# Nanobody mutations against baculoviral IAP repeat-containing protein 5.1-like

The target was baculoviral IAP repeat-containing protein 5.1-like from Cypriniformes, possibly just one domain of it.

Target sequence: MSNAEVIASRLLTFNQMYSYEKRLQTFSEWPFREDCQCTPELMAKAGFVHCPSENEPDVACCFYCLRELEGWEPEDNPWSEHAKRSPNCAFLHMKKTFDKLTAIEYFQLEQERLRIYIKKMGHRKIAFFRDEVETTSKNLRALI

Starting nanobody, numbered sequentially along the chain: EVQLVESGGGLVQAGGSLRLSCVASGITSLDRALAWYRQPPGNERDWVATIHKTKANYADSVKGRFTVSRDNAKNTLYLQMNSLEPEDTATYYCWDFKSKIWGQGTLVTVSS

Computed backbone of the complex, before any changes:
Amino acid sequence: MSNAEVIASRLLTFNQMYSYEKRLQTFSEWPFREDCQCTPELMAKAGFVHCPSENEPDVACCFYCLRELEGWEPEDNPWSEHAKRSPNCAFLHMKKTFDKLTAIEYFQLEQERLRIYIKKMGHRKIAFFRDEVETTSKNLRALI
Amino acid sequence: EVQLVESGGGLVQAGGSLRLSCVASGITSLDRALAWYRQPPGNERDWVATIHKTKANYADSVKGRFTVSRDNAKNTLYLQMNSLEPEDTATYYCWDFKSKIWGQGTLVTVSS
């Protein structure tokens, strides 16, 4: 699945990740449990879902801003790492818990989440296209 | 260059024990997080255990049966597997979180 296709799939499936319990459930194979700061509970509290790949078992992704972080160490604080890497993520700035949002507040969050996802999908497709053009140019030059 | 080399796998009868080794080279200290993962045939890699300093964490499916340890003098990570069951059949991998290097894996087959 291409990077843009992954983001599109997440657009459809991550709306349920406003629930802390749903995020926590994704960390069943998370390798840090005790005697560390990056526990499943604190990862989920910081907005992360566990998104492992074949070769990268500790990839975590914010359900809201799609920031992917990896290379976790036991002493890493998930909230602080998220805020450092994505300081403008609206999830980090929510003043209320999800269950206390009005319908208008929820709709506004979903509008911004959709905008973020579409923007990232667009950037990934543009980057892919640029790589294809460069490859084609190299192959064409080798023929002439 | 960091390399991890697993060994100690083999065929064992259910109820038996096996000790896996992971020799690390290119690492100056094992004072870092290291883990064991396993990949059952036809499945994705599953987390087994993590060790950092003197503390170890285990997946629920192996708690009480598996023990991870390390020997800093030999730059070696161990996985002691007891009370093995056929469901433990998998290729076992060593993983270093800092360098993001997998080992080549060692196959463990548990027969009934």
């Amino acid at each position: 699945m291409s990077n843009a296709e992954v983001i599109a799939s997440r657009l459809l499936t991550f709306n349920q990740m406003y629930s802390y319990e749903k995020r926590l459930q994704t960390f069943s194979e998370w390798p840090f449990r005790e005697d560390c700061q990056c526990t499943p509970e604190l990862m989920a509290k910081a907005g992360f879902v566990h998104c492992p790949s074949e070769n990268e078992p500790d990839v975590a992704c914010c359900f809201y801003c799609l920031r992917e972080l990896e290379g976790w160490e036991p002493e890493d604080n998930p909230w602080s790492e998220h805020a450092k890497r994505s300081p403008n993520c609206a999830f980090l700035h929510m003043k209320k818990t999800f269950d206390k949002l009005t319908a208008i507040e929820y709709f506004q969050l979903e509008q911004e989440r959709l905008r973020i996802y579409i923007k990232k999908m667009g950037h990934r497709k543009i980057a892919f296209f640029r790589d294809e053009v460069e490859t084609t140019s190299k192959n064409l030059r080798a023929l002439i | 260059e960091v390399q991890l080399v697993e060994s100690g796998g083999g065929l064992v009868q259910a109820g038996g024990s096996l000790r896996l080794s992971c020799v690390a080279s290119g690492i100056t200290s094992l004072d870092r997080a290291l883990a064991w993962y396993r990949q059952p045939p036809g499945n994705e890699r599953d987390w087994v255990a993590t060790i950092h300093k003197t503390k170890a964490n285990y997946a629920d499916s192996v708690k009480g049966r598996f023990t991870v340890s390390r020997d800093n003098a030999k730059n070696t990570l161990y996985l002691q597997m007891n009370s093995l069951e056929p469901e433990d059949t998998a290729t076992y991998y060593c993983w270093d979180f800092k360098s993001k290097i997998w080992g080549q894996g060692t196959l463990v087959t548990v027969s009934s």

All structures and binding outcomes here were computed, and none was checked by experiment.

## CDR3 and position 57 of CDR2

The first design mutated the binder's Phe97 to His, and predicted engagement fell far below that of the template (the best design so far, here the starting nanobody). Phe97, in CDR3, had packed against the target's Pro31, Phe32 and Asp58. Histidine kept a flat ring, but a smaller and more polar one, probably a poor partner for proline and phenylalanine. The variant had no reliable pose.

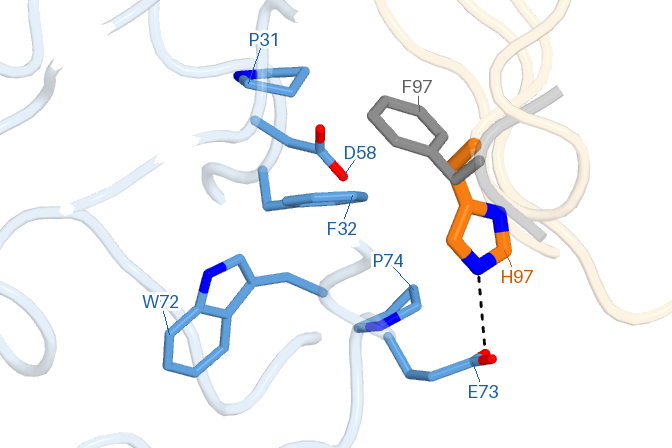
Phe97 to His near the target's Pro31, Phe32 and Asp58, with the old side chain gray, the new one orange and target residues blue. Dashes in these pictures mark polar contacts in a single prediction; only those that persist from model to model count as bonds in the text.

With Phe97 mutated to Ile, the predicted binding strength shrank sharply. Isoleucine was hydrophobic enough, but its branched shape offered no flat face to the target's Pro31 and Phe32. The complex could not be modelled with confidence, which suggested that greasiness alone was insufficient.

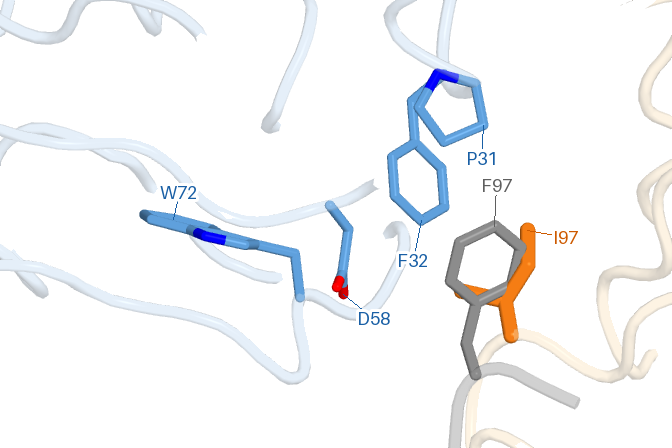
Phe97 to Ile, shown with the target's Pro31, Phe32, Asp58 and Trp72.

Changing Lys100 to Asn, also in CDR3, left the modelled grip much looser than before. The lysine had formed a salt bridge with the target's Glu70. Asparagine, short and neutral, could not replace that charge pair, a plausible reason why no dependable pose emerged.

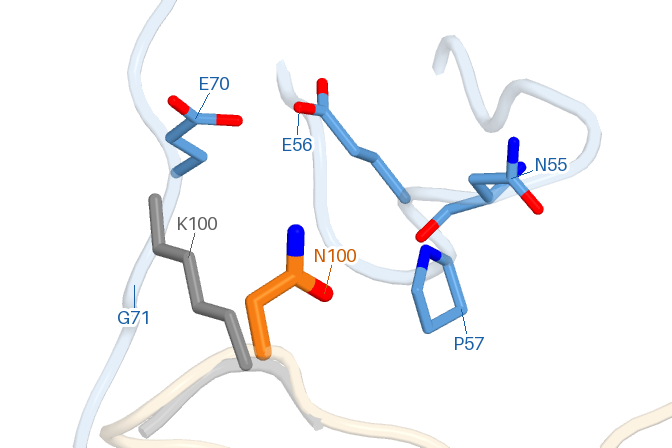
Lys100 to Asn, laid onto the template's pose near the target's Glu56, Glu70 and Gly71.

In CDR2, the computed verdict on Asn57 to Tyr was much worse binding. Asn57 had packed against the target's Arg33 and Glu34 and hydrogen-bonded to the backbone of both. Tyrosine may have been unable to preserve those bonds, but its placement was too uncertain to tell.

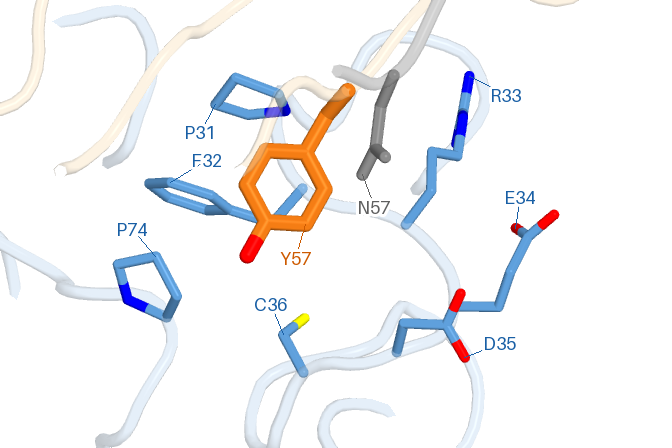
Asn57 to Tyr beside the target's loop from Pro31 to Cys36.

Mutating Phe97 to Arg greatly reduced predicted engagement. A positive charge might have paired with the target's Asp58, but no trustworthy pose was found. Giving up the ring against the target's Pro31 and Phe32 probably cost more than a charge could repay.

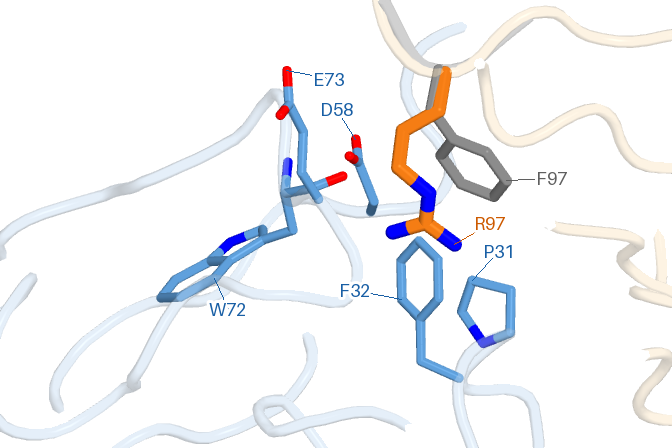
Phe97 to Arg, overlaid on the template's pose with the target's Pro31, Phe32 and Asp58.

For the Phe97 to Gln variant, expected binding weakened, though less drastically than with the earlier replacements. A flexible, polar amide was an unlikely substitute for a ring packed on the target's Pro31 and Phe32. The pose was again uncertain, so contacts could not explain the milder loss.

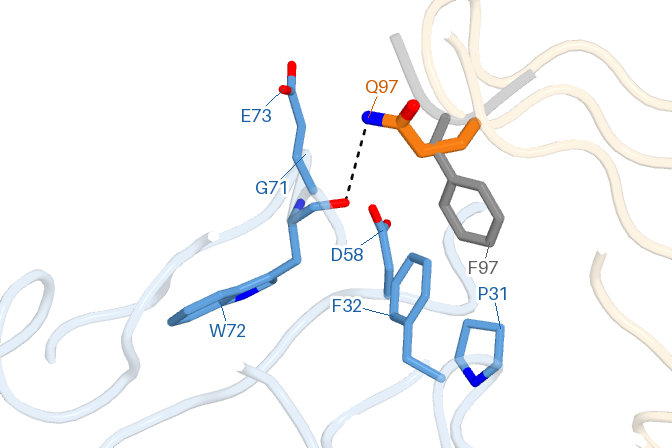
Phe97 to Gln among the target's Pro31, Phe32, Asp58 and Trp72.

The Phe97 to Met design had a far weaker predicted hold than the template. Methionine is nonpolar and can mould itself to many pockets, yet it gave no convincing complex. The target's Pro31 and Phe32 seemed to prefer a rigid surface.

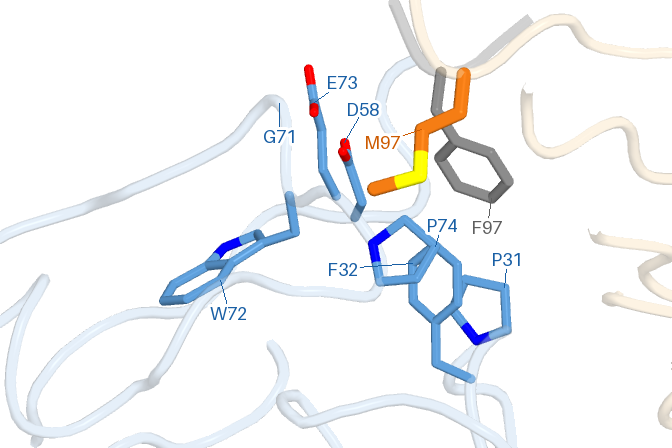
Phe97 to Met, drawn with the target's Pro31, Phe32, Asp58 and Trp72.

Asn57 to Ile and Lys100 to His came together, and binding was predicted to be much worse. Isoleucine had no polar group for the backbone of the target's Arg33 and Glu34, while histidine, mostly neutral, was a poor stand-in for the salt bridge to Glu70. With two mutations and no reliable pose, the blame could not be divided.

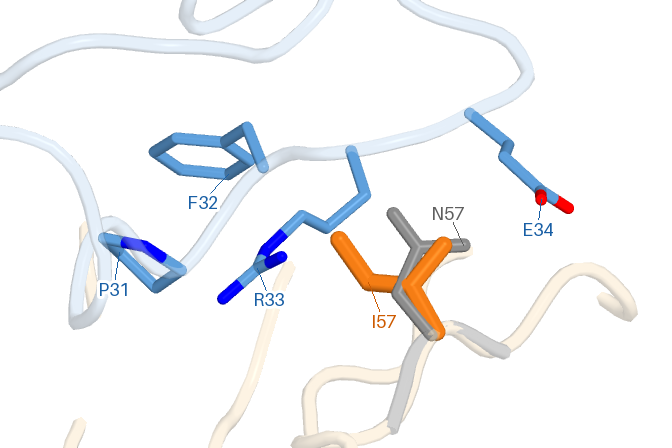
Asn57 to Ile, superposed on the template's pose beside the target's Pro31, Phe32, Arg33 and Glu34.

Replacing Phe97 with Leu cut modelled engagement heavily. Leucine is a common conservative substitute for phenylalanine, but it too left the binder without a credible pose. Taken together, the variants at this position suggested that the target's Pro31 and Phe32 needed a broad, nonpolar aromatic face.

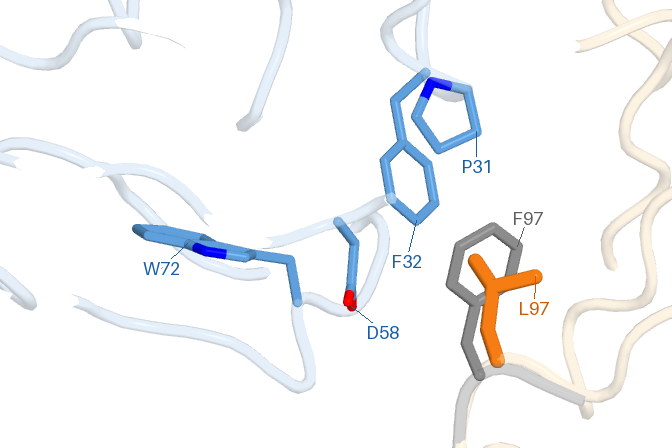
Phe97 to Leu next to the target's Pro31, Phe32, Asp58 and Trp72.

## CDR1 and position 100 of CDR3

The next design combined the binder's Arg32 to His with Lys100 to Arg, and predicted binding strength grew. Position 32, in CDR1, made no steady target contact before or after. Where Lys100 had paired with the target's Glu70, Arg100 formed salt bridges with Glu56 and Asp58, while the binder's Ala33 lost its packing on the target's Pro74.

Arginine's broad guanidinium group can span neighbouring carboxylates, which made it the likelier source of the gain, although neither mutation was tested alone. Both were carried forward in the new template.

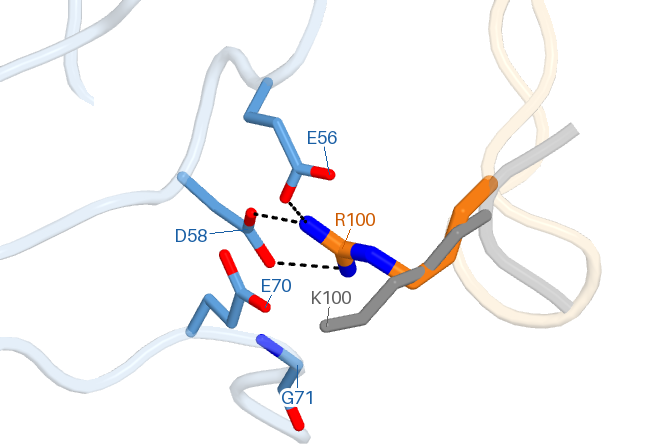
Lys100 to Arg with the target's Glu56, Asp58, Glu70 and Gly71.

With Arg100 mutated to Ile, the computed grip was far looser than the new template's. The salt bridges to the target's Glu56 and Asp58 were no longer possible, and the pose became unreliable. A short hydrocarbon side chain presumably had little to offer such an acidic patch.

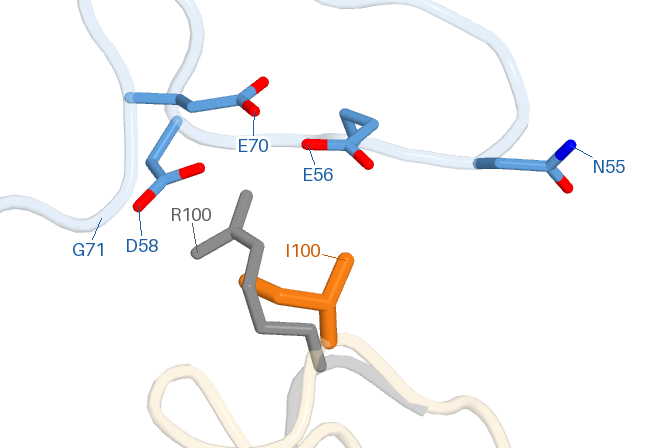
Arg100 to Ile, placed on the template's pose near the target's Glu56, Asp58 and Glu70.

For the binder's Ala33 to Phe, in CDR1, the prediction was substantially worse binding. Alanine had only grazed the target's Phe32, whereas the new ring packed against Phe32, Asp35 and Pro74. However, the binder's His52 lost its contact with Pro74, and Asn57 lost its hydrogen bonds to the backbone of the target's Arg33 and Glu34. The added bulk apparently displaced CDR2 interactions worth more than the new packing.

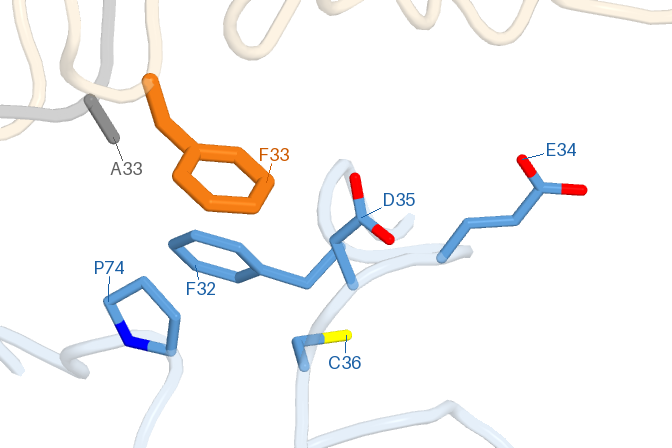
Ala33 to Phe, shown with the target's Phe32, Asp35 and Pro74.

Pairing Ala33 to Thr with Arg100 to Gly lowered predicted engagement a great deal. Threonine packed more fully on the target's Phe32 than alanine had, but glycine made no steady contact in place of the salt bridges to Glu56 and Asp58. The binder's framework residue Trp47 also stopped packing on the target's Glu29. The lost charge was the likelier cause, but threonine's own effect was not isolated.

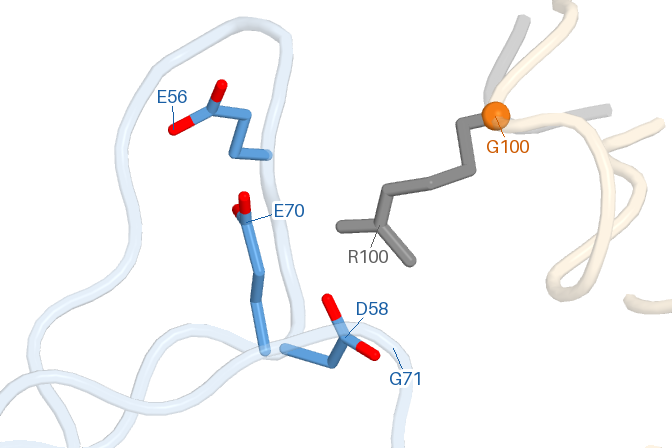
Arg100 to Gly near the target's Glu56, Asp58, Glu70 and Gly71.

For the Arg100 to Tyr variant, expected binding strength dropped steeply. Tyrosine had size and a hydrogen-bonding tip but no positive charge for the target's Glu56 and Asp58, and no firm pose was obtained. Charge appeared to matter more than bulk here, and the template kept its arginine.

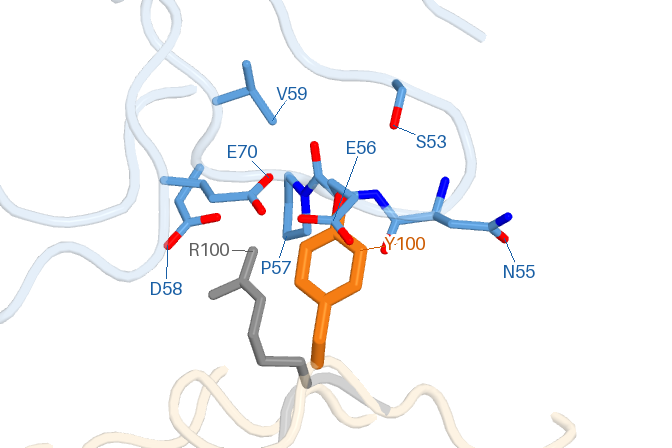
Arg100 to Tyr, laid over the template's pose with the target's Glu56, Pro57, Asp58 and Glu70.

## CDR2 and the target's Phe32 and Pro74

Mutating His52 to Tyr gave a tighter predicted grip than before. Both side chains packed on the target's Pro74, so no new partner explained the gain. Aromatic rings stack well against proline, and tyrosine's larger ring may simply have covered it better. Tyr52 joined the template.

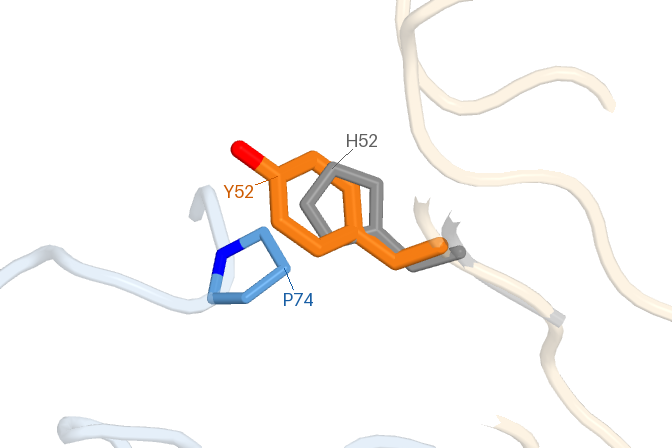
His52 to Tyr beside the target's Pro74.

The modelled verdict on Asn57 to Trp was improved binding. In the template, asparagine had packed on the target's Arg33 and hydrogen-bonded to the backbone of Arg33 and Glu34. Tryptophan gave up the bond to Arg33 but kept one to Glu34, and it packed against Phe32, Arg33, Cys36 and Pro74. The binder's Ala33 lost its contact with the target's Phe32.

The wider packing probably outweighed those losses, and Trp57 was carried forward. Tyrosine had fared badly here on the starting template, so the gain may have depended on the indole's particular shape or on the mutations adopted since.

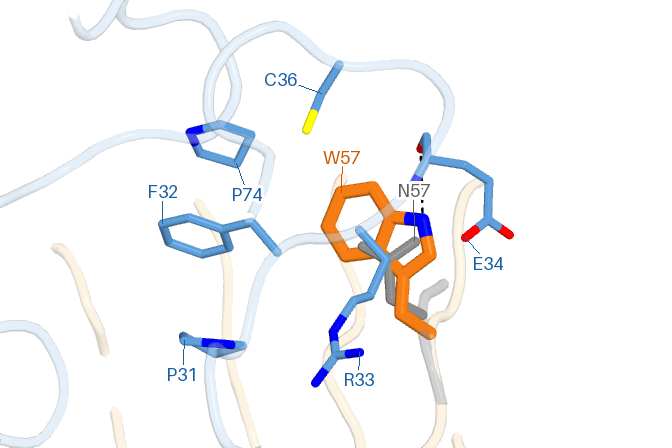
Asn57 to Trp with the target's Phe32, Arg33, Glu34, Cys36 and Pro74.

Changing Thr50 to Ile left predicted engagement far below the template's. Threonine had packed on the target's Phe32 and hydrogen-bonded to the backbone of Pro31. Isoleucine kept the branched shape but was larger and lacked the hydroxyl, and its pose could not be trusted. The missing hydrogen bond, crowding or both could have been responsible.

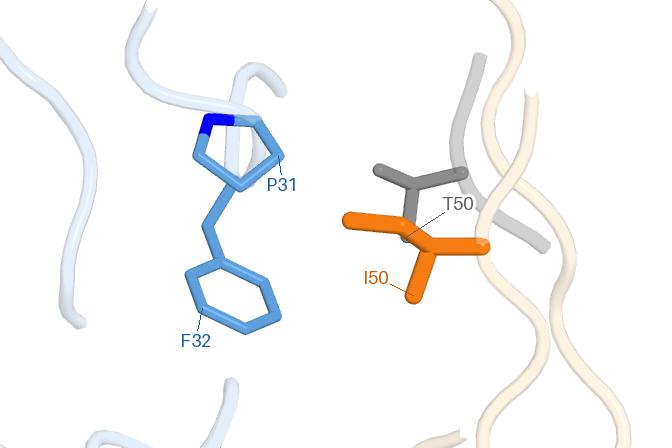
Thr50 to Ile next to the target's Pro31 and Phe32.

## The whole interface

The best design carried Arg32 to His, His52 to Tyr, Asn57 to Trp and Lys100 to Arg. It had a confidently modelled interface and was predicted to bind far better than the starting nanobody.

Final sequence: EVQLVESGGGLVQAGGSLRLSCVASGITSLDHALAWYRQPPGNERDWVATIYKTKAWYADSVKGRFTVSRDNAKNTLYLQMNSLEPEDTATYYCWDFKSRIWGQGTLVTVSS

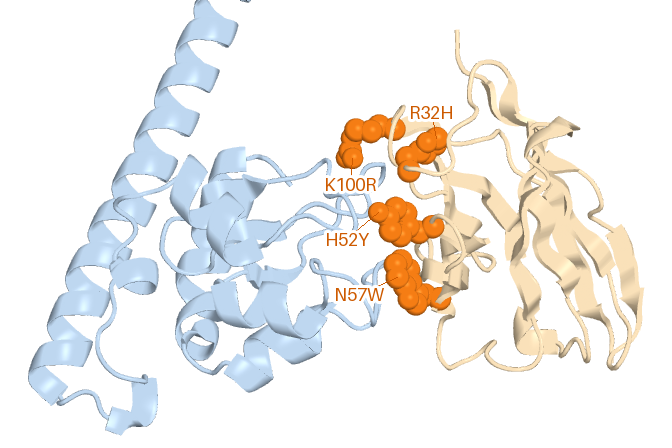
The whole final complex, with the target pale blue, the binder pale orange and the side chains that differ from the start as orange spheres.

The predictions favored aromatic packing on the target's loops around Pro31, Phe32 and Pro74. The binder's Phe97 covered Pro31 and Phe32, and every replacement tried was worse. Tyr52 lay against the target's Pro74 and Glu75, while Trp57 spanned Phe32, Arg33, Cys36 and Pro74 and retained a hydrogen bond to the Glu34 backbone.

They also favored a long, positive side chain at binder position 100, facing the target's acidic Glu56, Asp58 and Glu70. In the final model, Arg100 formed a salt bridge with Asp58 and packed on Glu70. Small residues were preferred at binder positions 33 and 50: alanine apparently left room for CDR2, and threonine bonded to the backbone of the target's Pro31.

Other binder residues supported the interface but were never varied. Tyr37, Trp95 and Trp102 packed on the target's Pro57, Trp47 lay along Glu29, Pro31 and Arg33, and Lys55 held Asp35. The binder's Asp46 remained near the like-charged Glu29 of the target, also untested.

On these predictions, the things to avoid were replacing Phe97 with an aliphatic or polar residue, removing the charge at position 100, putting a bulky ring at position 33, and exchanging Thr50 for a larger nonpolar side chain. Position 57 favored tryptophan, but the tyrosine result warned against assuming that any large ring would do.